# A minibinder against an archaeal DNA lyase

The surface covered by this binder is formed from the target's N-terminal loop and a neighbouring stretch of helices, where proline, tyrosine and alanine side chains lie among polar ones. The target is a DNA-(apurinic or apyrimidinic site) lyase from unclassified Theionarchaea, and the binder is a helical protein of 81 residues.

Target sequence: MHHIQLEQPFHLDHTLDSGQVFRWHKNGHVWEGIVNGELIQISQNGSIHCNCNEGFLSTYFRLNDDLDTILSSIDKDENIHKAITALYGLRLVRQDPWECLISFICSSFNNVPRIKLIVENLSREFGTKFHQGYTFPAPEALARASVKELRKCGLGYRDKYILETAQIITSGLDLKKLKSLSYEKAKETLLELPGVGQKVADCVCLFSLDKLEAFPCDVNIQKCVNRFYGPCTNVRAFGREYFGEYAGYANHYLFHYHRLYRTR

Starting binder: MKKYSQPEGFVLHAIIFGSKEELQLLIDALGLSKEEAEEFIKEAESLSEEEKEEIRRKFGQLYENIIKYLRKVDPRYRKRR

Folding the sequences together gives this model.
Amino acid sequence: MHHIQLEQPFHLDHTLDSGQVFRWHKNGHVWEGIVNGELIQISQNGSIHCNCNEGFLSTYFRLNDDLDTILSSIDKDENIHKAITALYGLRLVRQDPWECLISFICSSFNNVPRIKLIVENLSREFGTKFHQGYTFPAPEALARASVKELRKCGLGYRDKYILETAQIITSGLDLKKLKSLSYEKAKETLLELPGVGQKVADCVCLFSLDKLEAFPCDVNIQKCVNRFYGPCTNVRAFGREYFGEYAGYANHYLFHYHRLYRTR
Amino acid sequence: MKKYSQPEGFVLHAIIFGSKEELQLLIDALGLSKEEAEEFIKEAESLSEEEKEEIRRKFGQLYENIIKYLRKVDPRYRKRR
């Protein structure tokens, strides 16, 4: 186990429990996840204790982002100010684009616990046994699956989207290369994939492709923006214009804040 | 010990270990009513010394950071500089 003293604010629980990732589990005080083919065990008690190297942690959790500067740039009104205060230390992660894509295709009309169950089922059926769990399935494994096998994982109508998307990826679409494109071009590419609408495309851009200006909009973000900022026909464009280059941090603070408190 | 959310822990920390100014920063940031603030004061008064130390251990590091952040972005404190 490594001991890491943090120079910038970071809140592990808010970060992993915010609905951006779905394969981390907390047992006692320790979060465990199988991430990028590695078993990661991490806890926070003032400092960070983990079994992985500092370079991986800094990249995955964006520990080199100047969080206070980012937060001050989006801290434009009392609504976001309250969310920042309540969730202080929440960071966006850099997750694998493939896992992110499949996870958020599964997110339509599902709550967080349901998404976690579906991605666990996919990993058990199509991943590789690793320690006490399974790796996330490679695109090739999902591309070879039958619709019947996928339905057993609880995908419902998403079974065809997952299969076809996996086949497109194995045919040569390199999701990692989207990182070098602009937000607009990366999003255009994602929107062509089966089961990927505006919200899913923006989640993939934000949580896996470093497009920090992305402002994903689901029903709850729509309600939040209408409530606090007035009626808005294009919430995605509003969020990017109002919050600027770090609109994705604002989005996720608002998303998690309203999920935790429901009435806010 | 009762489980406190982060904003609850910050408020309790301010009451127990902080200053009136730090408490007011959090009251303003979180939009607490007078009645809600009074309930936190009563809650803090009901804690044992052991429970108060648990508040310090659990919330203290990020508490120092959020207070520094709030002072930086609070219009009242920017005007004073």

Every structure and every change in binding described here is a computational prediction, not a laboratory measurement. Each mutant is made from, and compared with, the best design so far, called the parent sequence.

At the start, the binder's helix 1 places Q6 against target H11 and H14, while helix 2 rests A29 and L30 on target T85. Helix 4 gathers L62, N65, I66 and Y69 around target Y88.

## Around the target's H81–A86 helix

The first mutant, G31→E in the loop after binder helix 2, comes out far behind in the prediction. The glycine only grazes target K82. A glutamate might be expected to pair with that lysine, but the binder can no longer be placed reliably on the target. One possible reason is that the loop needs a backbone conformation that glycine adopts more easily than other residues.

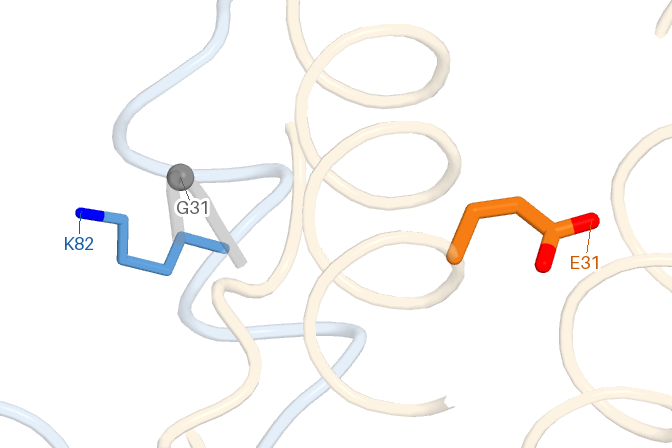
G31→E is laid onto the parent's pose beside target K82, with the old side chain gray, the new one orange and the target blue. The close-ups each come from a single predicted structure, whose polar contacts are dashed; the text follows the consensus of the predictions, so the two can differ.

Combining L62→F and L70→Q in helix 4 gives a mutant that underperforms badly in silico. In the parent, L62 sits against target P9, H11 and Y88, while L70 lightly brushes target H81 and T85. The mutant has no dependable pose. The larger ring may crowd its site, or glutamine may weaken hydrophobic packing, but the two effects cannot be separated.

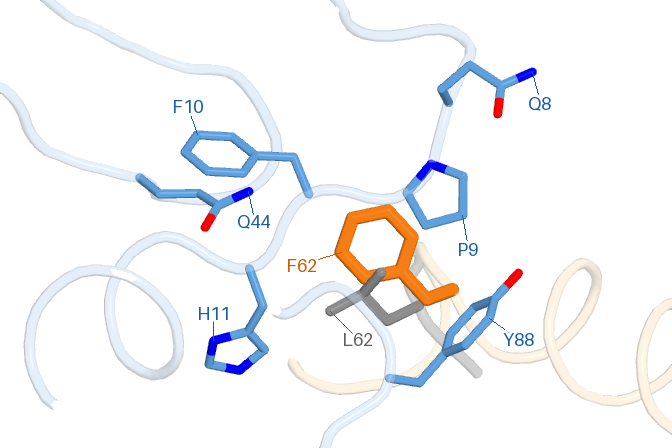
L62→F is shown among target Q8, P9, F10, H11, Q44 and Y88.

With A29→Y in helix 2 and G31→Y in the following loop, the design falls far behind in the prediction. Position 29 trades target T85 for H81, Y31 lies against target E78 and K82, and binder L30 loses target A86. The bulky rings may displace helix 2 from its close fit, and the loop glycine is again missing. New contacts do not necessarily make a better interface.

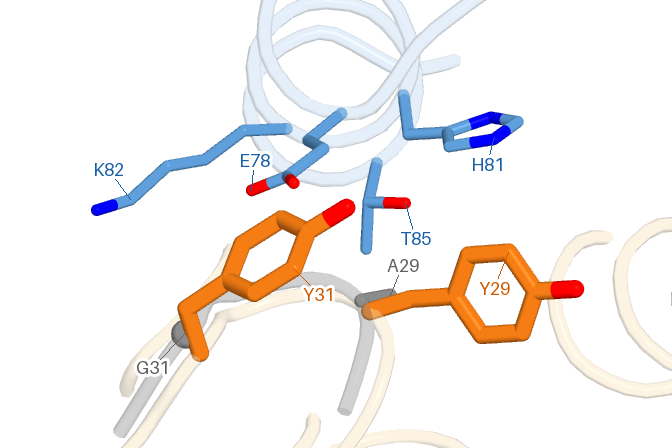
A29→Y and G31→Y appear with target E78, H81, K82 and T85.

The single substitution L70→E in helix 4 underperforms in silico. Glutamate forms hydrogen bonds to target H81 and T85, which leucine hardly reached, but binder L30 loses target A86 and binder V73 loses target S72. The new bonds may not repay the lost packing and the cost of partly removing a charged group from water.

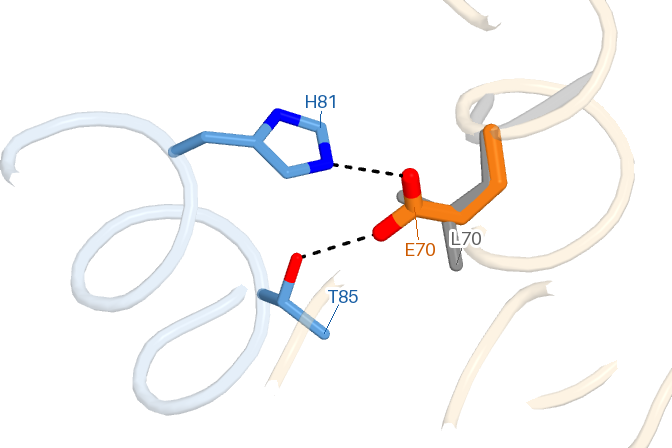
L70→E is drawn beside target H81 and T85.

Next come F10→T in helix 1 and Q61→H in helix 4, which together finish far behind in the prediction. Binder F10 only skims target T85 and Y88, as Q61 does target Q5, L6 and G46, yet the mutant has no well-defined placement. Such marginal contacts do not explain the loss, although removing a large hydrophobic residue could disturb the binder's own core.

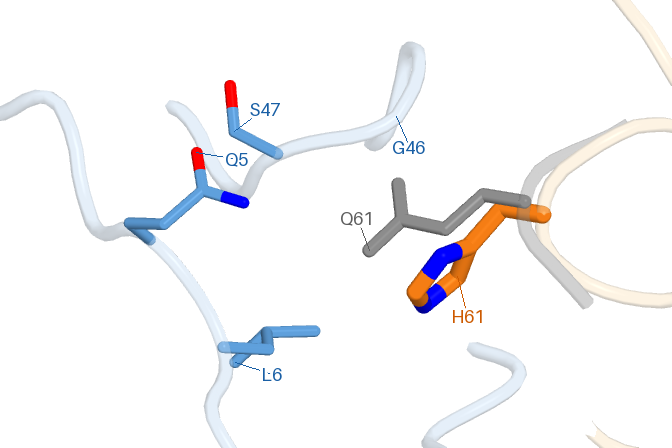
Q61→H is laid onto the parent's pose near target Q5, L6, G46 and S47.

A mutant carrying S5→G in the binder's N-terminal loop and L30→F in helix 2 comes out about level in the prediction. Position 5 gives up a glancing contact with target Y261, and F30 covers target T85 and A86 as leucine did. This patch appears to accept either hydrophobic side chain. The starting design remains the parent sequence.

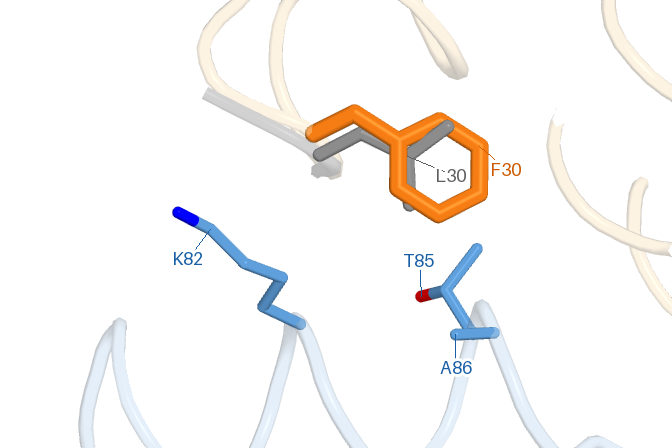
L30→F is shown with target K82, T85 and A86.

## The P9–Y88 patch and the N45 loop

N65→F and I66→L, adjacent substitutions in helix 4, together outperform the parent in silico. F65 keeps asparagine's contacts with target P9 and Y88, extends over target E7 and Q8, and adds a hydrogen bond from its own backbone to Y88. L66 meets target T85 and Y88, as isoleucine did. The broad ring plausibly suits the proline and tyrosine surfaces better than a small amide, though this mutant alone cannot assign the credit. Both substitutions enter the parent sequence.

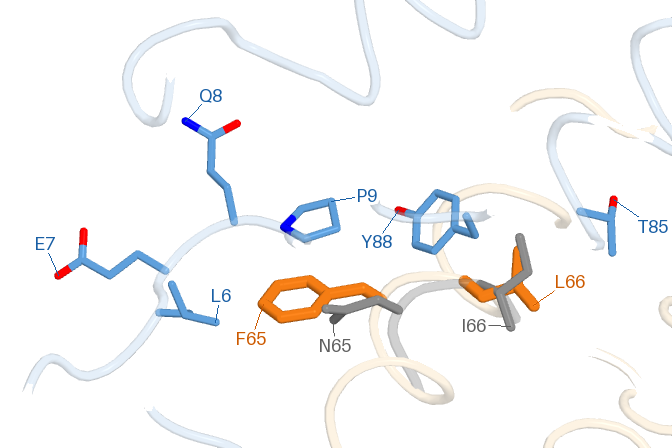
N65→F and I66→L appear with target L6, E7, Q8, P9, T85 and Y88.

Changing the same helix 4 position again, F65→I, puts the design behind in the prediction. Isoleucine retains target P9 and Y88 but loses E7, Q8 and the backbone hydrogen bond. Because only one residue differs, the comparison suggests that hydrophobicity is not sufficient here and that the ring's reach matters. F65 stays.

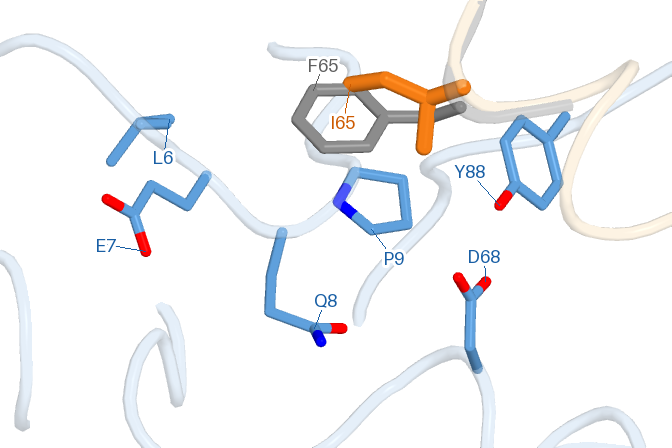
F65→I is drawn with target L6, E7, Q8, P9, D68 and Y88.

Earlier in helix 4, R57→H leaves the prediction essentially unchanged. Arginine only just reaches target N45, whereas histidine rests against it and forms a hydrogen bond. At the edge of an interface, such a bond may simply replace one to water. The parent keeps R57.

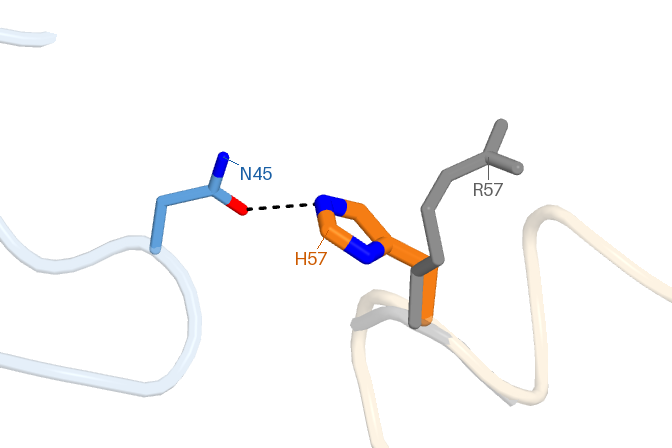
R57→H is shown next to target N45.

One turn along the helix, Q61→P comes out ahead in the prediction. Glutamine's faint contacts with target Q5, L6, G46 and S47 give way to proline packed against G46. Binder L62 also gains target F10, although binder Y69 loses its hydrogen bond to the backbone of target S72. Proline often disrupts helices, but here its compact ring, or a local adjustment of the backbone, may let L62 settle more deeply. P61 is carried forward.

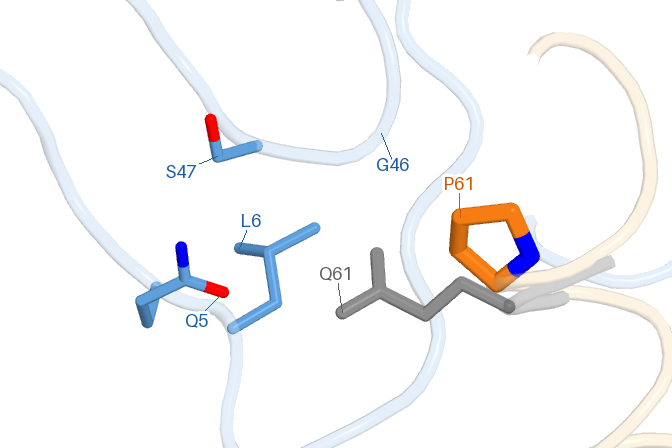
Q61→P appears beside target Q5, L6, G46 and S47.

The helix 4 pair L62→I and L66→D underperforms by a wide margin in silico. The parent's L62 fits among target P9, F10, H11 and Y88, and its L66 covers target T85 and Y88. No trustworthy pose emerges for the mutant. Burying an aspartate is probably costly, and β-branched isoleucine may fit poorly where leucine sits, but neither change is tested alone. Both leucines remain.

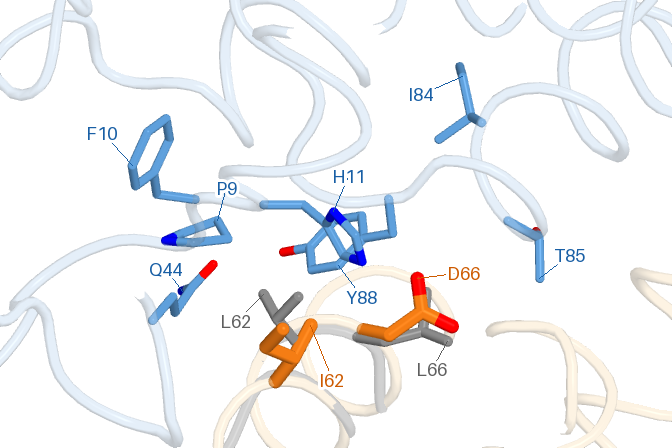
L62→I and L66→D are laid onto the parent's pose among target P9, F10, H11, Q44, I84, T85 and Y88.

## Along helix 4 to the S72–E78 rim

With D74→S late in helix 4 and R80→E in the tail, the mutant outperforms its parent in silico. Neither position contacts the target steadily, before or after. Instead, binder R76 gains hydrogen bonds to the side chain and backbone of target S72 and to the backbone of target D75. The effect seems indirect, perhaps because altered charge pairing within the binder frees R76 to face the target. Both substitutions join the parent sequence.

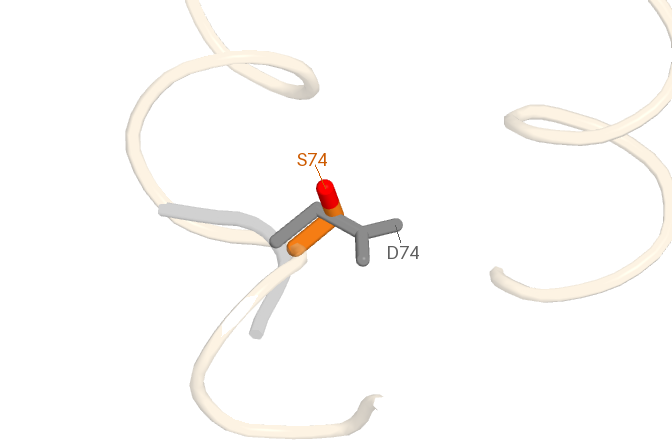
D74→S is shown with no target residue close enough to be drawn.

Introducing R57→Y and F65→Y into helix 4 produces a near tie in the prediction. In this parent R57 already hydrogen-bonds to target N45, and tyrosine does the same while adding packing. Y65 preserves the contacts with target Q8, P9 and Y88, exchanging packing on E7 for a hydrogen bond to the backbone of target L6. This is consistent with either ring serving at position 65. Neither substitution is kept.

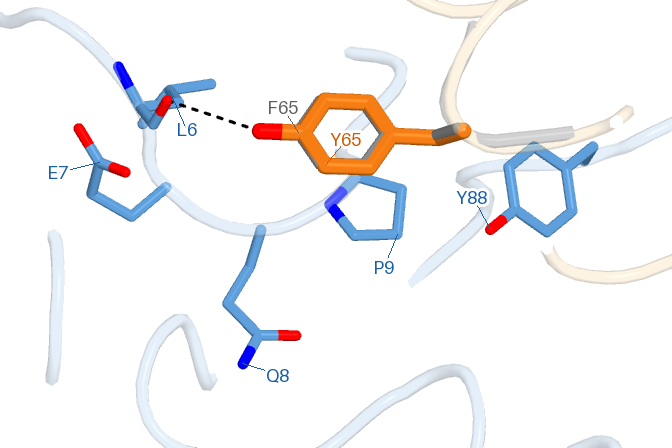
F65→Y is drawn with target L6, E7, Q8, P9 and Y88.

When R57→Y is paired with V73→L, also in helix 4, the mutant comes out behind in the prediction. Y57 adds packing on target N45 and a hydrogen bond to its backbone. L73 presses on target S72 and D75, which valine only brushed. Meanwhile binder R76 loses its bond to the S72 side chain, and binder Y77 loses its hydrogen bond to the target D77 backbone and its packing on E78. Since R57→Y was tolerated in the previous mutant, crowding by leucine is the likelier cause, though it is not isolated. The parent is unchanged.

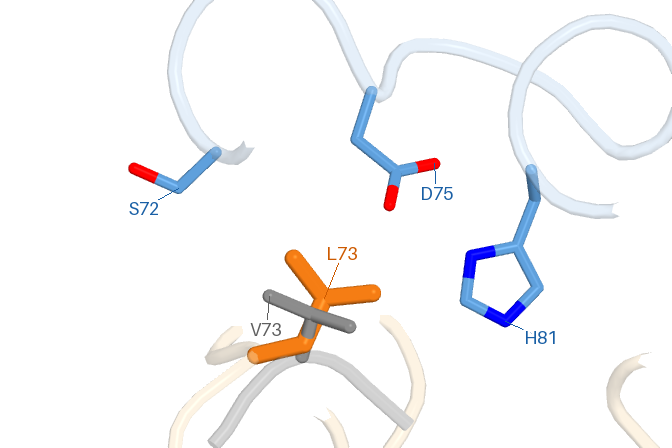
V73→L appears with target S72, D75 and H81.

## The whole interface

The best design carries Q61→P, N65→F, I66→L, D74→S and R80→E. It comes out far ahead of the starting binder in the prediction, and its interface is modelled with confidence.

Final binder: MKKYSQPEGFVLHAIIFGSKEELQLLIDALGLSKEEAEEFIKEAESLSEEEKEEIRRKFGPLYEFLIKYLRKVSPRYRKER

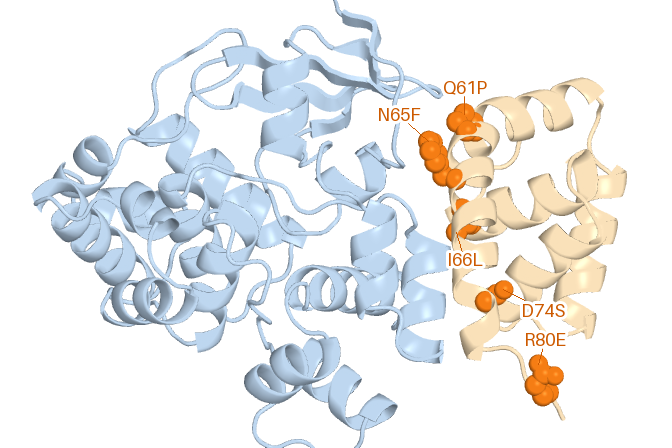
The final complex shows the target in pale blue and the binder in pale orange, with side chains that differ from the start as orange spheres.

The predictions favor a hydrophobic binder face around target P9, T85 and Y88, with leucines at positions 62 and 66, an aromatic ring at 65 and a compact proline at 61 against target G46. Leucine or phenylalanine at binder position 30 covers target T85 and A86, while position 57 appears permissive.

Hydrogen bonds flank this centre. Binder Q6 engages target H11 and H14, and binder Y69, R76 and Y77 engage the target stretch from L71 to D77, although none of these binder residues is tested by substitution. Their surroundings seem to count, since the predictions prefer the S74 and E80 pair even without steady target contact.

The predictions disfavor glutamate at binder position 70 and isoleucine in place of the ring at 65, and they favor keeping glycine at 31. Less certainly, because the evidence comes from paired substitutions, they argue against a charge at 66, added bulk at 29 or 73, and replacing binder F10 or L62. Added contacts tend to be favored when they leave the neighbouring packing in place.